A binder for this site on an MPN domain-containing protein from Bacteroidota has to cover exposed hydrophobic side chains on the target's helices while accommodating the charged and polar groups around them.

Target sequence: MKRKRVNNLLKSENLSEVELSYKYKAKPSSLPQITCSGDAYNLLLSIWQMDKIEYIEEFIVLLLNRSNRVLGWTKVSSGGVSGTVADPRIIFQTALLSNASGIILAHNHPSGNIYPSEPDIQLTKKMKEAGKVLEIPVLDHIIITSENYYSFADEGKL

Starting minibinder: MSASLPRMTPEQVEAKIEALARELRVKIITPLRDLTRFELQLALIELVGVRVAGGSEPGQEVTIDVEDGYLYLTIGDEVYVAPAKERRR

This is the structural model for those sequences.
Amino acid sequence: MKRKRVNNLLKSENLSEVELSYKYKAKPSSLPQITCSGDAYNLLLSIWQMDKIEYIEEFIVLLLNRSNRVLGWTKVSSGGVSGTVADPRIIFQTALLSNASGIILAHNHPSGNIYPSEPDIQLTKKMKEAGKVLEIPVLDHIIITSENYYSFADEGKL
Amino acid sequence: MSASLPRMTPEQVEAKIEALARELRVKIITPLRDLTRFELQLALIELVGVRVAGGSEPGQEVTIDVEDGYLYLTIGDEVYVAPAKERRR
């Protein structure tokens, strides 16, 4: 009765559980706390695949609680996020299911250039607007390289 | 550290859903008051995804069904699916 072209809908083939790449199993008070962009950068370096950071662009979302402690993170699959219109559904579903109160977006630039591209700027705007509606704010977007980083929040571009 | 604001009430989430539906020019025909706050938040996420990526046309009707731990948001011939399992005891 509730089926409408279900056999033709690629959405049923896309039915998958939202998953985390990692979730901390520690008591809340011992979770990593982010108080500045440098804290976020250090955490990101500790989880990034450093042998690939100069070769492959990857996108990670940090999931934070109300005390700005990191509950976990998720790696965004597929490379369709290179500054085009990104569908925030997976990111915010993950945030909701993880009981996150905010998120930090992160990606690397293999070239070593820390400055955001125009697609990075547009992606950030779209995710910020989505987070505002959902009341799960995007707290920062951090572009990393093996040697340094750029923070949208620090630069007044968030 | 600043204190976190309280979570949205079901009525606040409903209001955001209605505002977004108005922006997209679609009509929500499911009684939203029959949904829990969590289910309303999932529906809102799916509508935000539609605004960002497209997937609706003016005049379409939106229904929201919850079955077997999933939320289904239907707009025209498109169905958007999200896991709707609550973790609380």

All structures and outcomes here are computed predictions, and none has been tested experimentally.

At the start, the binder's second helix lays Phe38, Leu42, Leu44, Ile45 and Val48 across a target surface that includes Phe92, Leu96, Leu97, Val133 and Leu134. Binder Lys16 and Glu46 form salt bridges with target Glu135 and Arg89, respectively.

The first design is P6G+F38D+A82V. Phe38 rests on target Leu96 and Leu97, while Pro6 and Ala82 only graze the target. The predicted effect is strongly negative. Asp38 holds no contact and the binder shifts. A carboxylate probably suits those leucines poorly, though its effect is not isolated.

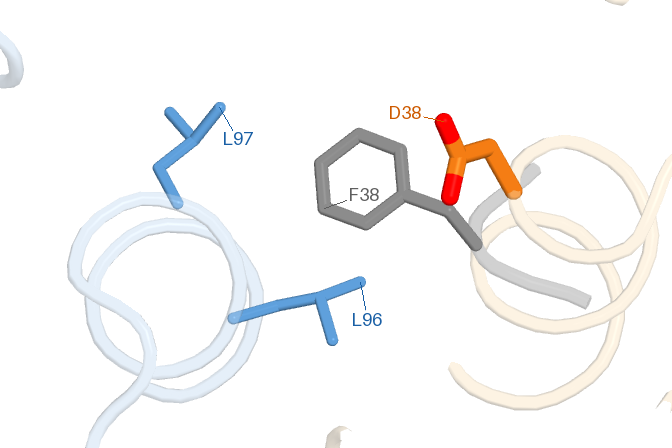
F38D beside target Leu96 and Leu97, with the old side chain gray, the new one orange and target residues blue. In every panel, a dashed line is a polar contact in that particular model; the text follows the consensus of the predictions, so the two can differ.

M1L+S4Y+G49W changes two free residues of the N-terminal loop and a second-helix glycine that brushes target Pro88 and Arg89. The result is a large predicted loss. Trp49 lies against both, but the binder moves and its Lys16 lets go of target Val133, suggesting that the indole is too bulky.

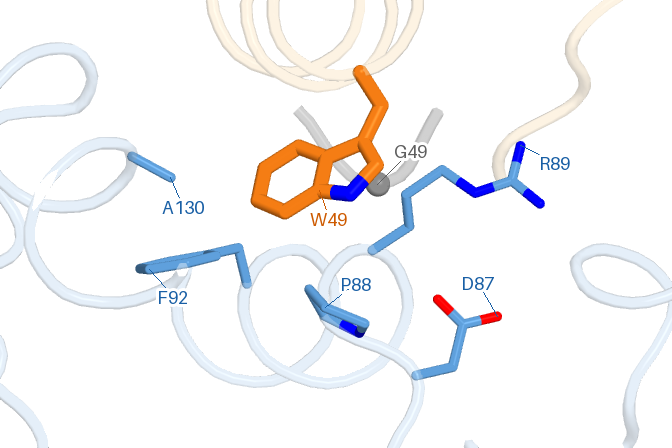
G49W with target Asp87, Pro88, Arg89, Phe92 and Ala130.

In L44K+A82L+R87E, the main contact replaced is Leu44 against target Val133 and Leu134; the other two positions touch only lightly. This is expected to hurt badly. No reliable binding mode emerges, plausibly because lysine brings a charge onto a hydrophobic patch.

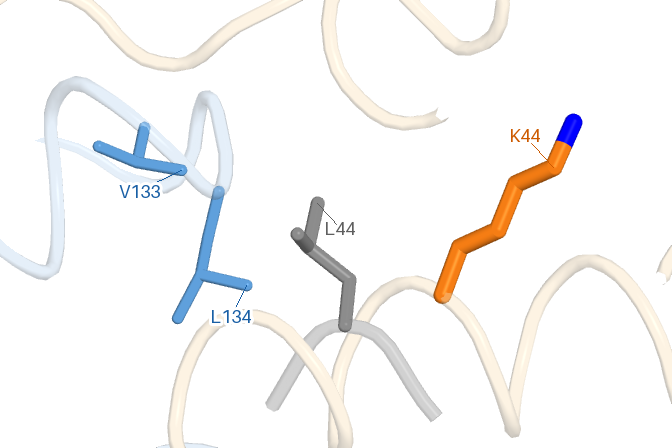
L44K overlaid on the earlier pose, with target Val133 and Leu134.

S4P+E46Y+Y80H replaces the free Ser4 and two neighbors of target Arg89: Glu46, which also hydrogen-bonds to target Gln93, and Tyr80 on the third strand. It is a poorer predicted binder than the start. Pro4 finds target Arg66, but Tyr46 merely leans on Arg89. Losing the salt bridge and hydrogen bond is the likely cost.

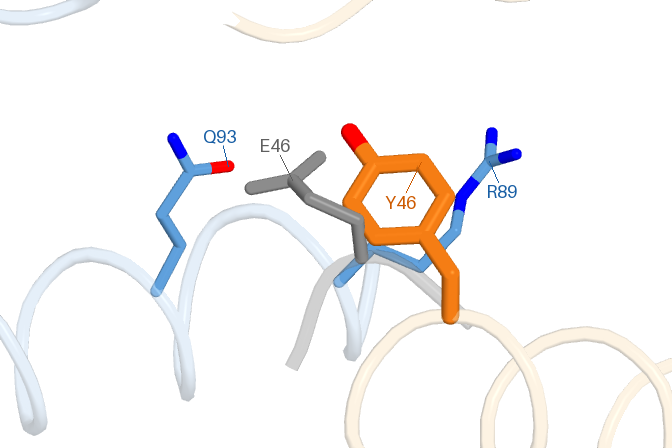
E46Y with target Arg89 and Gln93.

R7L+E46V+E78H again replaces Glu46, along with Arg7, which hydrogen-bonds to target Asn99, and the unengaged Glu78. A large predicted loss follows. Leu7 loses its contact and Val46 hardly reaches target Arg89, so the missing polar interactions may be responsible.

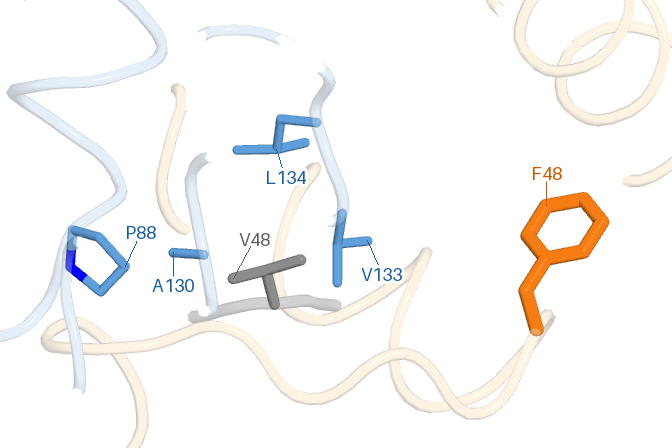
E46V with target Leu9, Arg89 and Gln93.

S4P+P6S+Y80H alters the free Ser4, Pro6 at the edge of target Arg66, and Tyr80 against target Arg89. The predicted effect is positive, and this becomes the running best. Pro4 meets target Ser101, Ser6 meets Asn99, and His80 hydrogen-bonds to Arg89. Although some hydrophobic contacts lapse as the pose shifts, binder Leu5 settles onto target Leu96 and makes a backbone-to-backbone hydrogen bond with Leu134. Moving the proline may let the loop lie along the target, but the replacements share the credit.

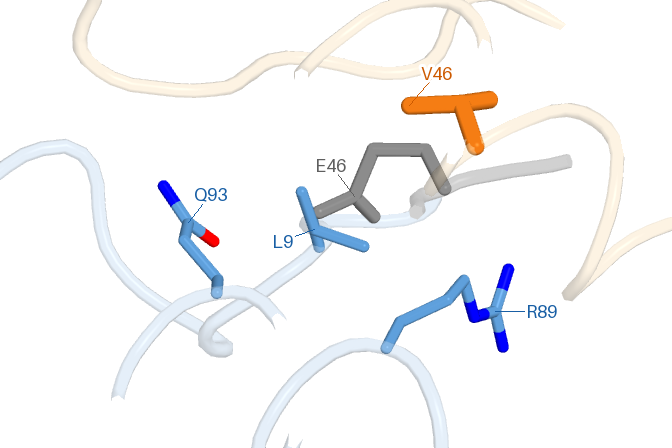
S4P+P6S, with the old binder overlaid on the new pose, and target Arg66, Leu96, Asn99, Ser101 and Leu134.

On that background comes L5Y+Q41I. Leu5 sits among target Leu96, Leu134 and Ile136, and Gln41 touches Leu96 from the second helix. The pair is expected to hurt greatly. Ile41 keeps its contact, but Tyr5 disengages along with binder Ser2, Pro4 and Ser6, as though the leucine anchors the whole loop.

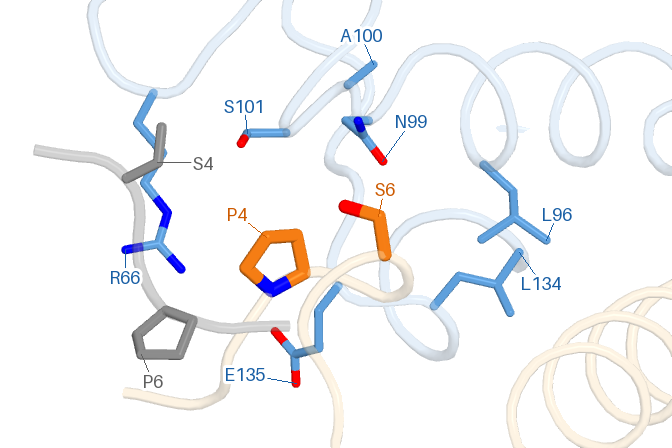
L5Y, with the old binder overlaid on the new pose, and target Lys4.

R7Y+L44K removes an arginine lying near the like charge of target Arg66 and the leucine against target Leu134. The predicted loss is large, and the binder cannot be placed with confidence. Both designs containing Lys44 behave this way, making it the likelier cause.

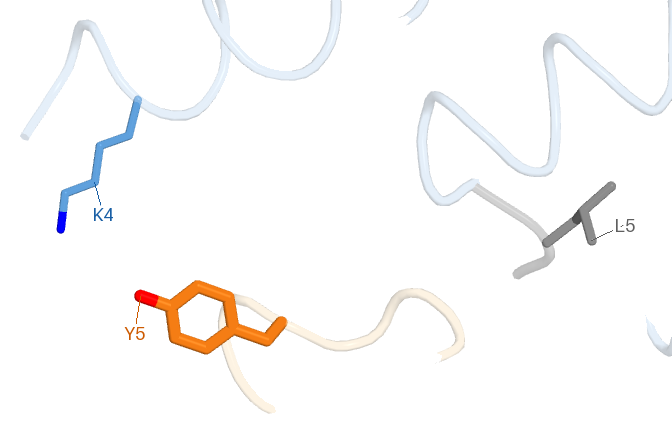
R7Y overlaid on the earlier pose, with target Arg66.

F38T+R51S shortens two second-helix residues: Phe38 on target Leu96 and Leu97, and Arg51, which skims Glu129 and Val133. Predicted binding is essentially unchanged, and the running best stays. Neither new side chain holds a contact, so the phenyl ring appears dispensable.

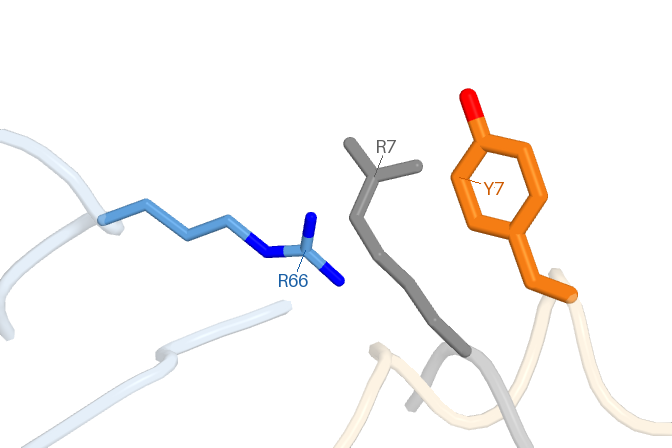
F38T, with the old binder overlaid on the new pose and no target residue near enough to draw.

F38E+R89K replaces the same ring and the binder's own terminal Arg89, which has no stable partner. Here the predicted effect is negative. Neither new residue engages, and binder Pro4 leaves target Ser101. Since threonine is tolerated at position 38, the negative charge seems more costly than the missing ring.

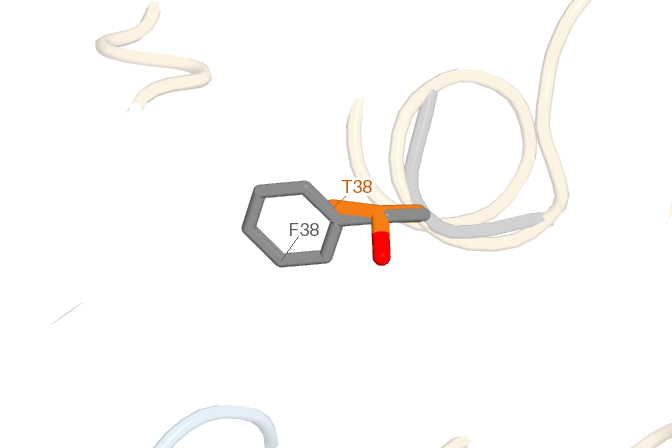
F38E, with the old binder overlaid on the new pose and no target residue within drawing range.

S2R+S6L+H80Y changes the residues touching target Glu135, Asn99 and Arg89, respectively. This is a much poorer predicted binder. Arg2 finds no partner, Leu6 makes only glancing contact, Pro4 comes away, and Tyr80 touches Arg89 without the hydrogen bond. The loop may need its small serines, although the reversion at position 80 could also contribute.

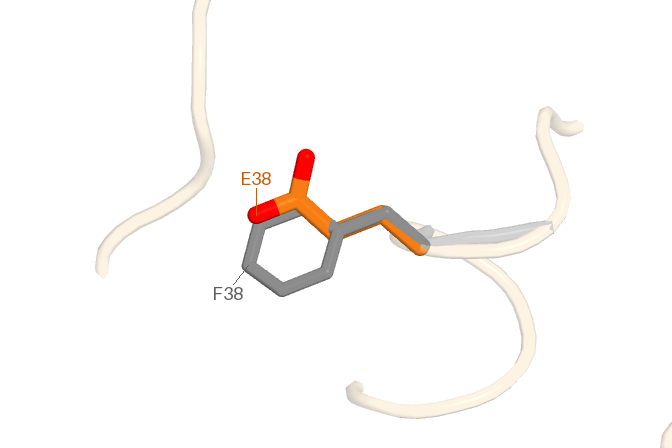
S6L, with the old binder overlaid on the new pose, and target Leu96, Asn99, Ala100 and Ser101.

G49A+V79E replaces the glycine that brushes target Arg89 and a third-strand valine with no lasting contact. It brings a predicted gain and is carried forward as the running best. Ala49 rests against Arg89, Glu79 forms a salt bridge with target Arg3, and binder Val52 reaches target Ala130. A methyl group probably fits where tryptophan is too large, and alanine favors helices, but the new ion pair may matter as much.

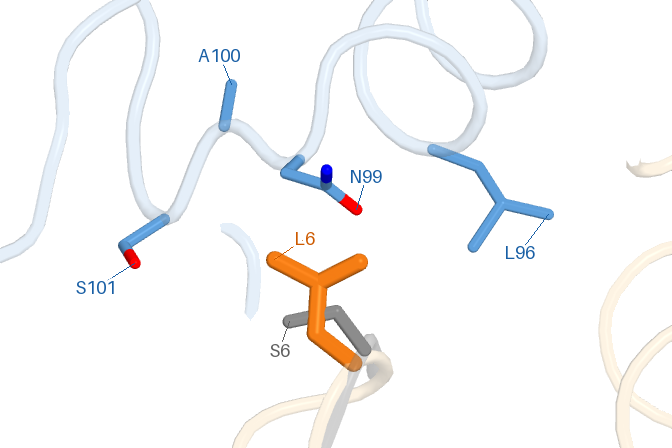
G49A, with the old binder overlaid on the new pose, and target Pro88 and Arg89.

L5F+L44V exchanges two leucines that both touch target Leu134 for other hydrophobic residues. The predicted effect is sharply negative. Phe5 keeps target Leu96 and Leu134 but loses Ile136 and the backbone hydrogen bond, neighboring loop contacts fall away, and Val44 scarcely reaches Leu134. Shape seems to matter here as well as hydrophobicity.

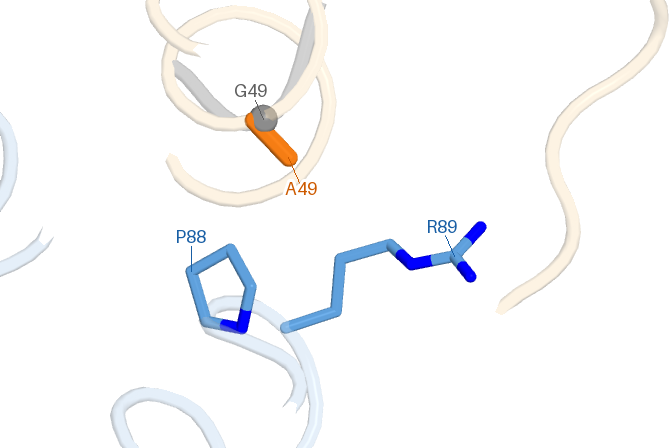
L5F with target Leu96, Leu134 and Ile136.

F38Y+E46K+Y72D involves Phe38 on the target's leucine pair, Glu46 at target Arg89 and Gln93, and second-strand Tyr72, which grazes target Arg3. The combination is expected to hurt. Tyr38 preserves the ring's contacts, whereas Lys46 loses the hydrogen bond and puts a positive charge beside Arg89, so repulsion is a reasonable explanation.

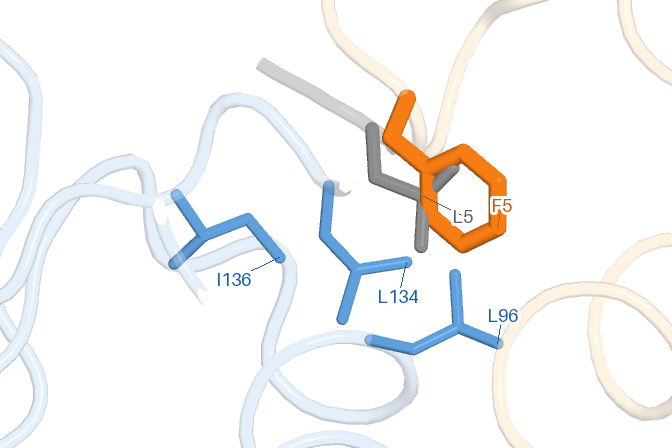
F38Y with target Leu15, Ser16, Val18, Leu96 and Leu97.

Next is K16M+V52G+E67Y. From the first helix, Lys16 pairs with target Glu135 and hydrogen-bonds to the Val133 backbone; Val52 lies on target Lys126 and Ala130, and Glu67 skims Arg3. The outcome is a large predicted loss, with no dependable placement of the binder. Methionine cannot supply lysine's polar interactions, and glycine removes packing and may loosen the helix, so either could be responsible.

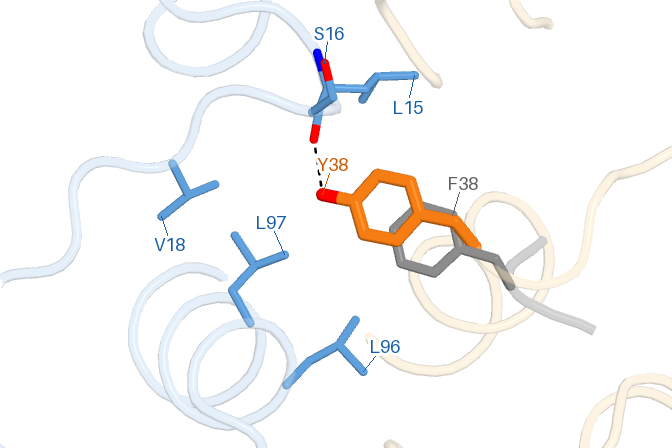
K16M overlaid on the earlier pose, with target Val133, Leu134 and Glu135.

P4Y+E46W+V81L enlarges Pro4 at target Ser101, Glu46 at target Arg89 and Gln93, and the free Val81. It makes a poorer predicted binder. Tyr4 spreads over target Arg66, Ala100, Ser101 and Glu135, Leu81 reaches Leu9, and Trp46 keeps both neighbors but no hydrogen bond. The added packing apparently cannot make up for the glutamate, or perhaps for the proline's rigidity.

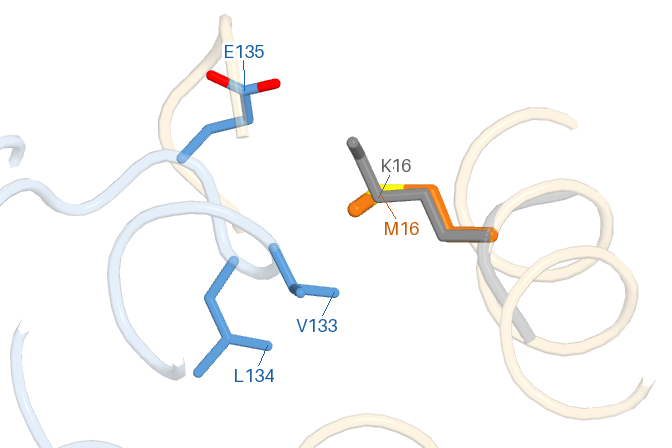
P4Y among target residues including Arg66, Ala100, Ser101 and Glu135.

F38H+E67R+Y72R replaces the ring on target Leu96 and Leu97 and two strand residues at the fringe of target Arg3. The predicted effect is about neutral, so the replacements are not kept. His38 only brushes the leucines and neither arginine engages, again suggesting that these contacts contribute little.

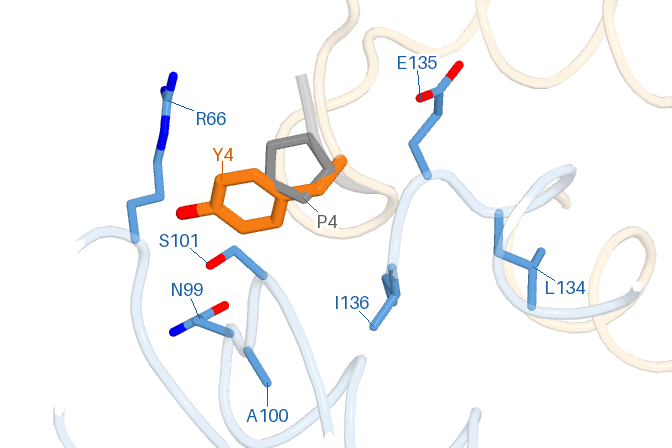
F38H with target Leu96 and Leu97.



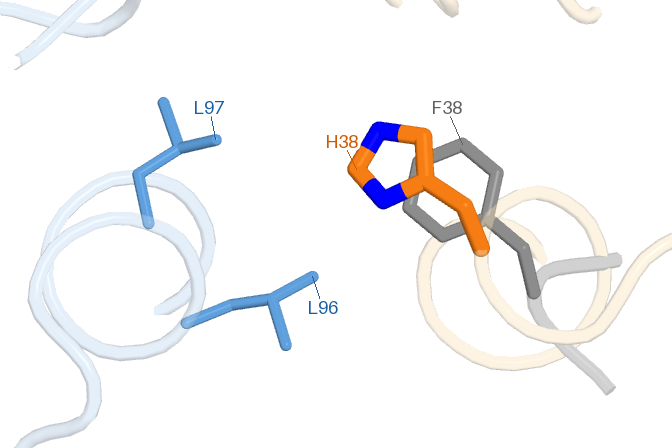
The best design overall carries S4P+P6S+G49A+V79E+Y80H and is a better predicted binder than the start, with a confidently modelled interface.

Final sequence: MSAPLSRMTPEQVEAKIEALARELRVKIITPLRDLTRFELQLALIELVAVRVAGGSEPGQEVTIDVEDGYLYLTIGDEEHVAPAKERRR

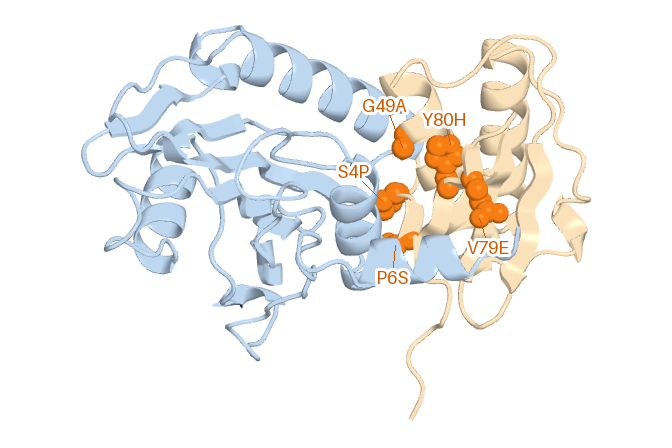
The final complex, with the target pale blue, the binder pale orange and side chains that differ from the start as orange spheres.

The predictions favor a binder helix that presents aliphatic Leu44, Ile45, Val48 and Val52 to the target's hydrophobic face, with a small alanine at position 49. Beside it, they favor a loop in which Ser2, Pro4 and Ser6 flank Leu5, whose side chain fits among target Leu96, Leu134 and Ile136. The rim calls for matched polar partners: binder Lys16 for target Glu135, Glu46 and His80 around target Arg89, and Glu79 for target Arg3. Because the replacements come in groups, these individual roles are inferences.

Binder position 38 tolerates threonine or histidine, but acids there accompany predicted losses. The predictions also argue against lysine or valine at 44, aromatic rings at 5, 48 or 49, and giving up Glu46, even for a side chain that covers more surface.